This thread covers a designed 85-residue minibinder against the VRR-NUC domain-containing protein from Hymenobacteraceae.

Target sequence: MESTTRISEARLQSCCVIWFKNTHRQHADLLYQIKNDGRKHAISASSDKALGLTPGIPDTFMAIPRGPWHGLYVEFKRPGEKLSDAQRKVIPQLQAQGYRVEVVTTEEQFRMLVYEYLAHGTA

Starting binder: MSEKEEKKEAKKLIKKLKKILKERKKNKRKKKLSDEEIKLLIKVYYKFFTEDQKEELRKALYSQESFDPEEIFEIALKYLEEFLK

Predicted structure:
Amino acid sequence: MESTTRISEARLQSCCVIWFKNTHRQHADLLYQIKNDGRKHAISASSDKALGLTPGIPDTFMAIPRGPWHGLYVEFKRPGEKLSDAQRKVIPQLQAQGYRVEVVTTEEQFRMLVYEYLAHGTA
Amino acid sequence: MSEKEEKKEAKKLIKKLKKILKERKKNKRKKKLSDEEIKLLIKVYYKFFTEDQKEELRKALYSQESFDPEEIFEIALKYLEEFLK
């Protein structure tokens, strides 16, 4: 048995969010999912666009400014997965506006990111 | 904290990190970083890294190519040793 079980992006995201809310309870409501993928196909696609859905927005946002950044977007990917075309278009725009955007593939990488981000000074 | 106290703390942290890294390299099965290990690394990052060194660590942490916990300890040790020079 050489290989270990790989987790889905959704399970990775869930584990990370649960860990955050349990460990950083003072900020629990400030990390949240940007819901843009869980809709029905034809009906919800048209409604989502009319409501302002932007393809390529990362999976979560942490509404806590630290250091030079206004907040932290986190995208969850399986190891080896590439950013989509939409993500490659949108992420630089978020960064240009002073937001930090990171891609994580493991829970430990997410935990490192959170401790590192929150260690920066407040504005 | 005085410069003497910071250098003394840096020497203690180097010893602790080297011990952790040596133990991790002995294991054939790689362990996840514990929260305790992460807090230690971030303490080093926060207290002893220059802004350029912080940026270099962040690039290593969040590369889409790979994530290697032992590399992070090696970077932290490198910069702590540079702090003492």

Every structure and every outcome below was computed, and no lab experiment has yet checked any of them.

The first candidate carried Y45F/Y46W, two neighboring swaps on the binder's helix 2. Y45 had hydrogen-bonded to target E116 and H120 and rested against both, while Y46 lay against target A119. The pair was predicted to weaken binding, so the starting binder remained the best design so far. W46 now covered target E116, A119 and H120 and hydrogen-bonded to the backbone of A119, and binder R58 gained a salt bridge with E116. F45, though, only grazed target M112. The likely cost was the tyrosine's hydroxyl, which phenylalanine lacks, although the two swaps were not tested apart.

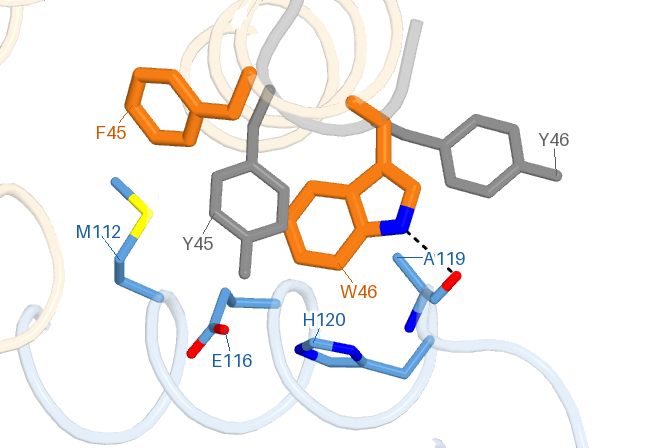
Close-up of Y46W and Y45F, with the old side chains in gray, the new ones in orange and target residues M112, E116, A119 and H120 in blue. Only one of the repeated predictions is pictured each time, with dashes for its possible hydrogen bonds; the text goes by what most predictions agree on, which may be fewer bonds.

Next came Y45Q/F67Y, again starting from the original binder. Y45 had the E116 and H120 contacts just described, and F67, in the loop after helix 3, lay against target E108 and Q109. Predicted binding was far weaker, and the pair was dropped. Y67 kept both of its predecessor's neighbors, but Q45 made only slight contact with target M112 and E116. Elsewhere, binder L33 lost its backbone hydrogen bond to E108 and R58 moved off E116. Glutamine is polar but has no aromatic ring, so it probably could not replace both halves of what Y45 did. F67Y may still have contributed.

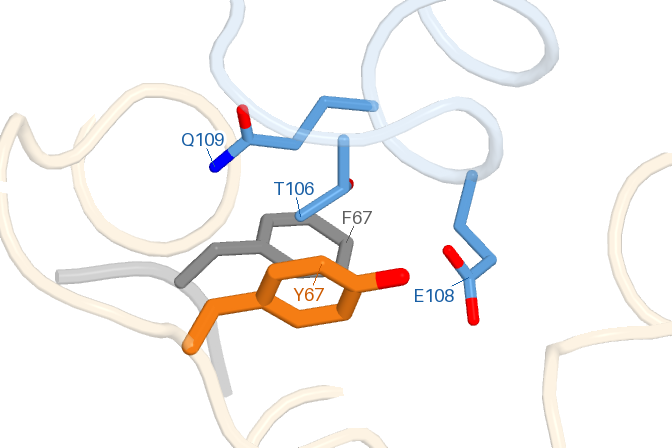
Close-up of F67Y near target residues T106, E108 and Q109.

Y62E/F67Y changed two positions in the same binder loop. Y62 had rested against target E102 and L113, with its side chain hydrogen-bonded to E116 and to the backbone of L113. F67 sat on E108 and Q109. The calculation strongly disfavored this candidate, and the best design so far was unchanged. The model gave no trustworthy placement for the variant, so its new contacts can't be read. A plausible reason is charge: glutamate at 62 would put a negative group near target E102 and E116, which are negative too.

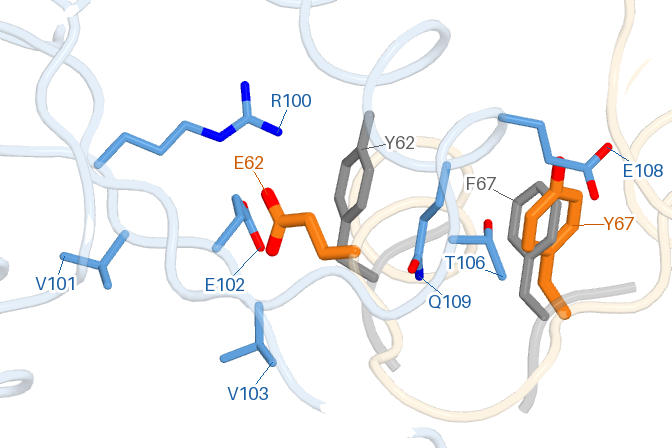
Close-up of Y62E and F67Y, the variant laid onto the earlier design's pose, with target residues R100, V101, E102, V103, T106, E108 and Q109.

The candidate K39Y/S63A paired a helix 2 swap with one in the loop after helix 3. K39 had lain along target Y115, and S63 had only a light touch on Q109. It was predicted to destabilize the complex severely, so neither swap was kept. Y39 held no lasting contact with the target, while A63 kept the same light touch as the serine. That points toward K39Y, perhaps because a stiff, bulky ring could not settle where a flexible lysine chain had, but the pair leaves room for doubt.

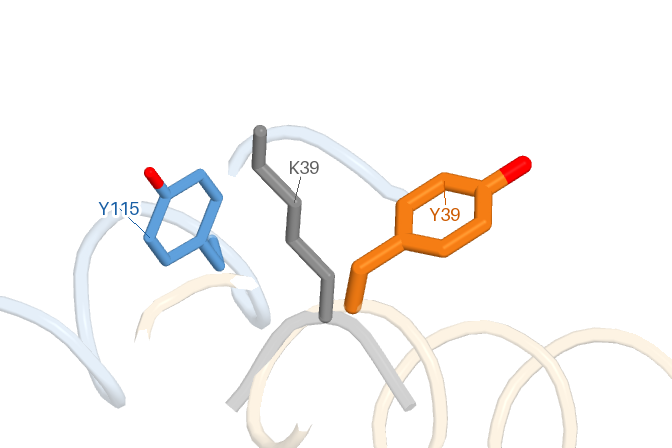
Close-up of K39Y beside target residue Y115.

K31R/S66P changed two loop positions that were doing little. K31, between helices 1 and 2, just reached target E108, and S66, in the loop after helix 3, had no lasting target contact. This candidate came out ahead in the prediction, and both swaps were carried forward. P66 now lay against target P79 and T106, whereas R31 held nothing steadily. Nearby, Y62 also reached M112, and the backbone of Q64 hydrogen-bonded with that of target G80. Proline offers P79 a nonpolar partner that serine did not, which probably helped, though K31R was never separated from it.

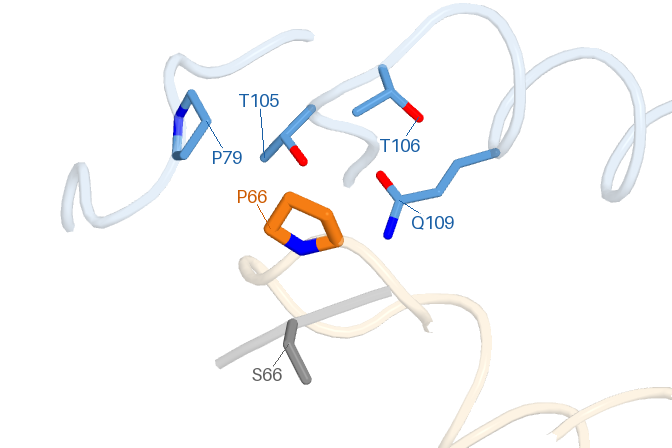
Close-up of S66P, the old binder laid onto the new pose, with target residues P79, T105, T106 and Q109.

On that new background, I38F/E65K was tried. I38, on helix 2, lay against target R111, M112 and Y115, and the backbone of E65 hydrogen-bonded to Q109. Predicted binding was much weaker, and the best design so far stood. F38 kept all three neighbors and added E108, so its own contacts don't explain the drop. K65 lost its hold on the target, Y62 left M112, the Q64 bond with G80 vanished and P66 left T106. Damage to that loop is the likelier reason, but which swap caused it is unclear.

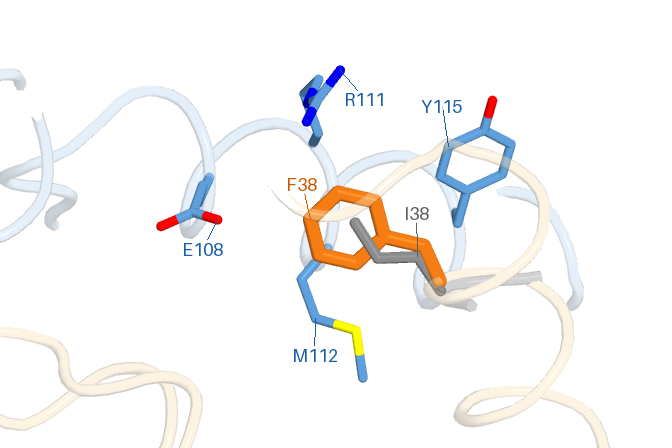
Close-up of I38F with target residues E108, R111, M112 and Y115.

S34H/F67W followed. S34, at the start of the binder's second helix, only skimmed target R111, and F67 rested on E108 and Q109. The prediction put this candidate level with the best design so far, which was left as it was. W67 kept both neighbors and added M112, while H34 still only skimmed R111. Binder R24 gained a salt bridge with E108, but I42 and Y62 both lost M112, and Y62 lost its bond to the backbone of L113. The gains and losses may simply have cancelled, with one large aromatic standing in for another at 67.

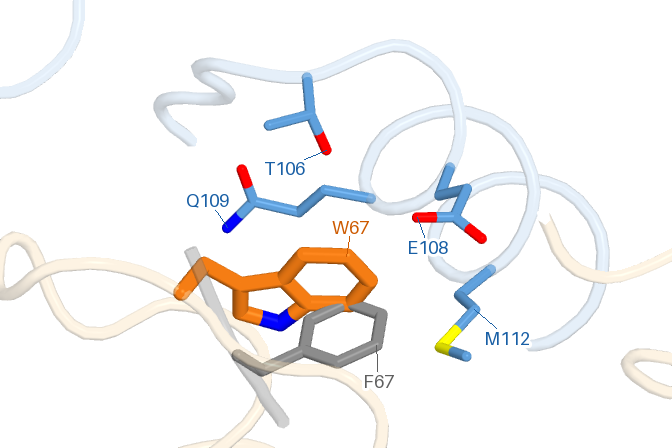
Close-up of F67W with target residues T106, E108, Q109 and M112.

I38R/I42K put two positive charges on helix 2. I38 had covered target R111, M112 and Y115, and I42 had covered M112, Y115 and E116. The candidate was heavily disfavored by the calculation and was not kept. No reliable pose came out of the model, so there are no new contacts to compare. The likely trouble is placing charged side chains where nonpolar ones had sat against M112, with R38 also brought close to the like-charged R111.

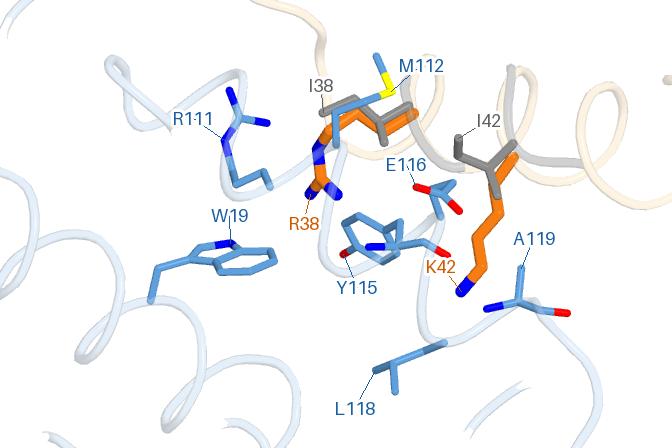
Close-up of I38R and I42K, the variant laid onto the earlier design's pose, with target residues W19, R111, M112, Y115, E116, L118 and A119.

S63A/Q64L returned to the loop after helix 3. S63 was held by a backbone hydrogen bond to target Q109. Q64 shared a backbone-to-backbone bond with G80 and lay against V103. Predicted binding was about the same, so the best design so far did not change. Every one of those contacts survived in the model. That makes sense, since backbone bonds need not depend on the side chain, and leucine can still lie against a nonpolar valine.

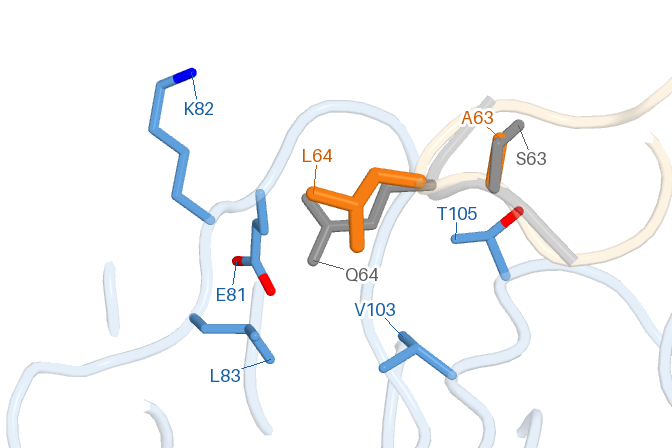
Close-up of Q64L and S63A with target residues E81, K82, L83, V103 and T105.

In L33I/K39R, both swaps were close in character to the originals. L33 made backbone hydrogen bonds to target E108 and R111 and rested on E108, and K39 lay along Y115. The calculation favored neither version clearly, and the swaps were set aside. I33 kept the backbone bonds but leaned on M112 instead of E108, and R39 stayed on Y115 while adding a hydrogen bond to it. Against that, I42 and Y62 lost M112, and Q64 lost its bond with G80. Arginine keeps lysine's positive charge and long reach, which probably explains why it was tolerated at 39.

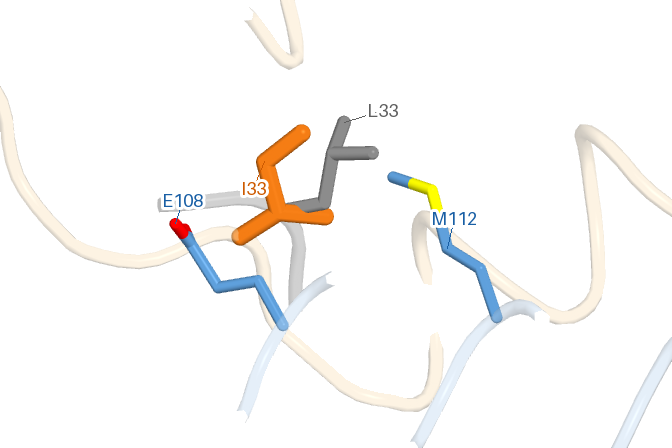
Close-up of L33I with target residues E108 and M112.

Y45F/Q64M brought phenylalanine back to position 45. Y45 still had its hydrogen bonds to target E116 and H120, and Q64 its backbone bond with G80 and its contact with V103. This candidate came out behind in the prediction and was not adopted. F45 met only M112, and weakly, while M64 lost both of its predecessor's contacts and just reached Q109. R58 again formed a salt bridge with E116, which evidently did not make up the difference. Loss of the tyrosine's polar contacts is a likely cause, with the disturbed loop as a second suspect.

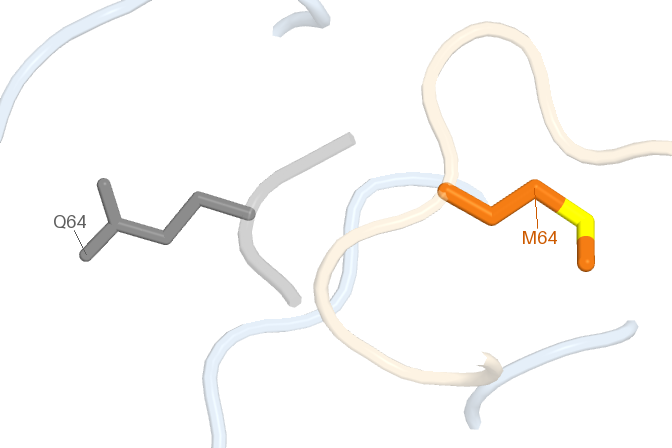
Close-up of Q64M, the old binder laid onto the new pose, with no target residue close enough to be drawn.

With Y45F/P69Y, the second swap fell at the start of the binder's helix 4. Y45 had its E116 and H120 contacts, and P69 only touched the edge of target E108. The complex was predicted to be far less stable, so the best design so far held. Y69 did settle against E108 and F45 still lay against E116, but the hydrogen bonds at 45 were gone. The E65 backbone bond to Q109 was lost too, as were P66's contact with T106 and F67's with E108. The bulkier Y69 may have pushed F67 off E108, though Y45F could account for part of the drop.

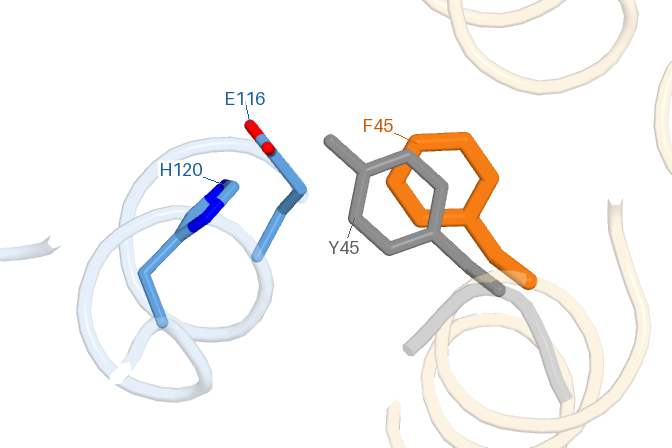
Close-up of Y45F with target residues E116 and H120.

R29M/Y46M combined a loop swap with one on helix 2. R29 had only a marginal contact with target E2, and Y46 lay against A119. The pair was predicted to strengthen binding, and both swaps joined K31R/S66P in the best design so far. M46 kept A119 and added H120, while M29 held nothing steadily. A flexible, nonpolar methionine probably suits the small, nonpolar A119 and its neighbor, but a contribution from R29M can't be ruled out.

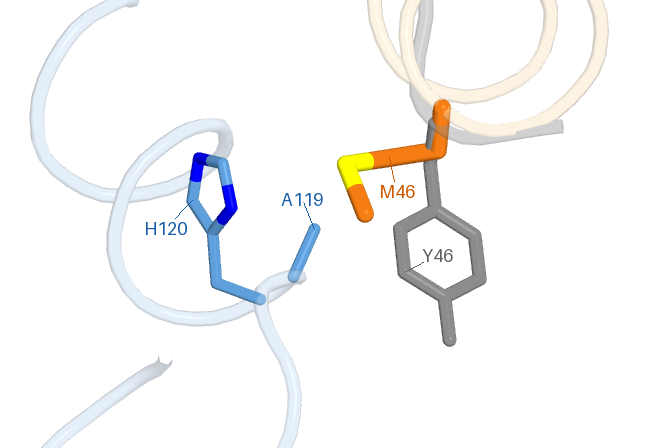
Close-up of Y46M with target residues A119 and H120.

I38N/S63K tested helix 2 and the loop together. I38 lay against target R111, M112 and Y115, and S63 had faint contacts with V103, T105 and Q109. Predicted binding was weaker, and neither swap was carried on. N38 kept M112 and Y115 but not R111, and K63 had no steady partner. L33 also lost its backbone bond to R111, Y62 left M112, and Q64 lost G80. Asparagine is smaller and more polar than isoleucine, a poor trade beside M112, though S63K may share the blame.

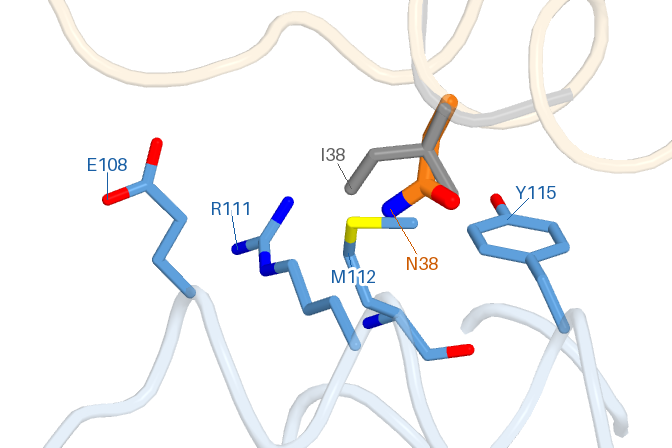
Close-up of I38N with target residues E108, R111, M112 and Y115.

S63M/F67V altered two loop residues. S63 had those same faint contacts, and F67 now covered target E108, Q109 and M112. The candidate came out roughly even in the prediction and was not taken up. V67 was too small to hold any of the three, but M63 made a backbone hydrogen bond to Q109. Q64 traded its G80 bond for new ones to T105 and to the backbone of E81, while E65 lost its bond to Q109. The new loop bonds may have offset the lost aromatic surface.

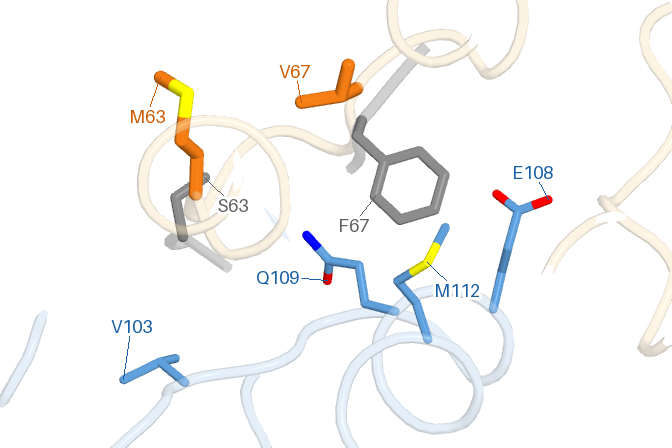
Close-up of F67V and S63M with target residues V103, E108, Q109 and M112.

R58V/I72L paired helix 3 with helix 4. R58 lay against target W69 and E116, with the like-charged R100 close by, and I72 scarcely met M112. This one was predicted to weaken binding, so the best design so far was retained. L72 settled on M112, but V58 had only slight contact with R100, E102 and E116, and Y45 lost its hydrogen bonds to E116 and H120. Valine is short and uncharged, so it likely gave up the reach to W69 and the attraction to E116, which seems to outweigh any relief from R100.

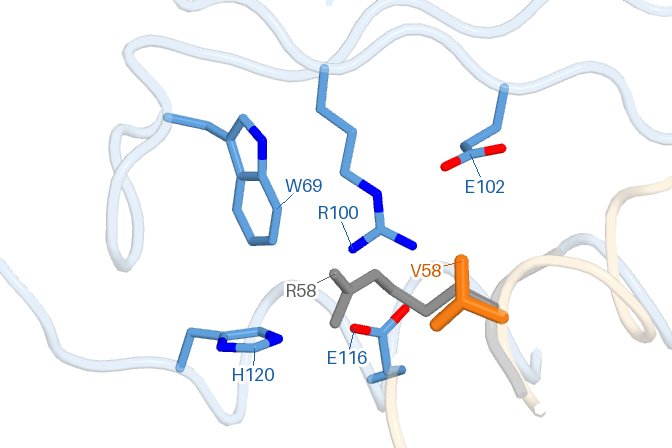
Close-up of R58V with target residues W69, R100, E102, E116 and H120.

K39R/Y62R added two arginines. K39 lay along target Y115. Y62 covered E102, M112 and L113, with side-chain hydrogen bonds to E116 and to the backbone of M112 and L113. No clear change in binding was predicted, and the best design so far was kept. R39 again held Y115 and hydrogen-bonded to it. R62 gave up the M112, L113 and E116 contacts but formed a salt bridge with E102, despite sitting near R100. Opposite charge at E102 probably paid for much of what the tyrosine had supplied.

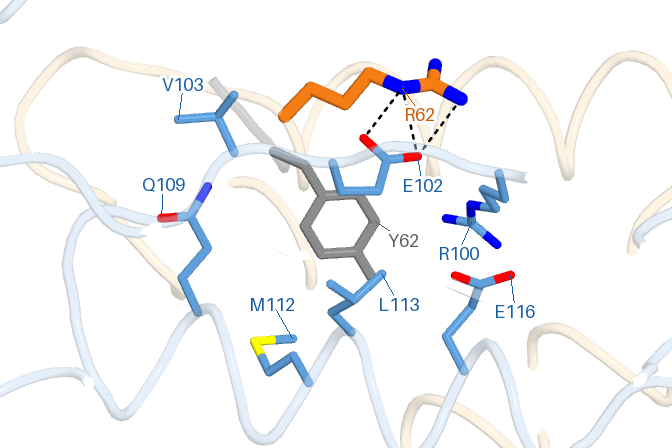
Close-up of Y62R with target residues R100, E102, V103, Q109, M112, L113 and E116.

Y45D/Q64K was also built on the best design so far. Y45 had its hydrogen bonds to target E116 and H120, and Q64 its backbone bond with G80. Predicted binding was far weaker, and the swaps were rejected. The modelled pose was too uncertain to show what replaced the old contacts. Aspartate would bring a negative charge toward the negative E116 and lose the aromatic ring, a likely reason, with Q64K's share unknown.

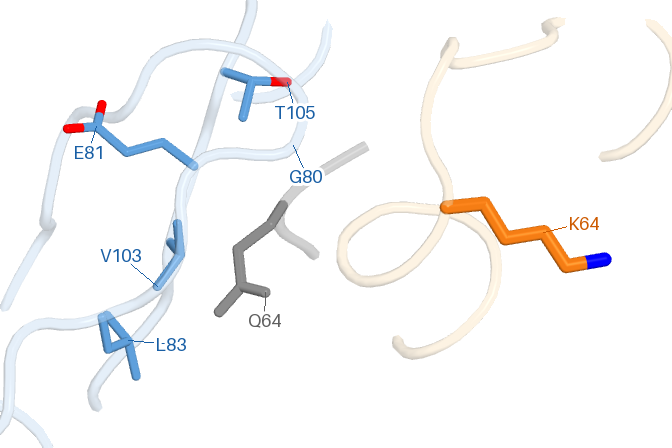
Close-up of Q64K, the variant laid onto the earlier design's pose, with target residues G80, E81, L83, V103 and T105.

The best design overall was therefore the starting binder plus K31R/S66P and R29M/Y46M, and its predicted binding was far stronger than the start's.

Best design: MSEKEEKKEAKKLIKKLKKILKERKKNKMKRKLSDEEIKLLIKVYMKFFTEDQKEELRKALYSQEPFDPEEIFEIALKYLEEFLK

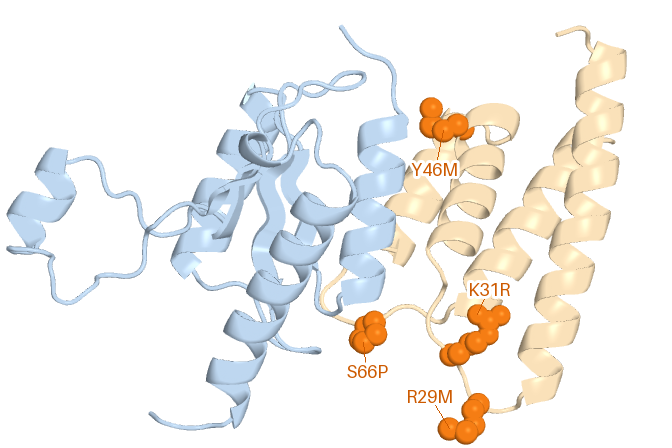
The whole final complex, with the target in pale blue, the binder in pale orange and the side chains that differ from the start as orange spheres.

Taken together, the predictions favor a binder whose helix 2 covers the target helix running from E107 to A119, with the loop after helix 3 gripping its near end and the neighboring target loops. Position 45 gave the most consistent signal. The calculation favors a tyrosine there, able both to hydrogen-bond with E116 and H120 and to lie against them. Phenylalanine, glutamine and aspartate all appeared in candidates that fell behind, always alongside another swap.

Positions 38 and 42 face M112 and Y115 and seem to want nonpolar side chains. Isoleucine is the safe choice at both, since polar or charged replacements did poorly, and even phenylalanine at 38 came with a large predicted loss, though E65K was present. At 39, a long, flexible, positive side chain suits Y115: arginine was tolerated twice, while tyrosine came with a large loss. At 46, methionine against A119 and H120 is the favored option. At 58, arginine looks worth keeping for W69 and E116.

In the loop, position 62 accepts tyrosine or arginine, but a negative charge facing E102 and E116 is best avoided. Proline at 66 is favored beside P79 and T106. Position 67 is less strict: tryptophan and valine came out about even, while tyrosine appeared only in candidates that did badly for reasons that may lie elsewhere. Position 64 tolerated leucine when its backbone bond to G80 survived.

More broadly, the predictions favor matching charge to this acidic stretch of the target, keeping nonpolar side chains over M112, and improving positions that touch little before disturbing those that already carry the interface. Since the swaps came in pairs, testing them singly would be the natural way to firm up these lessons.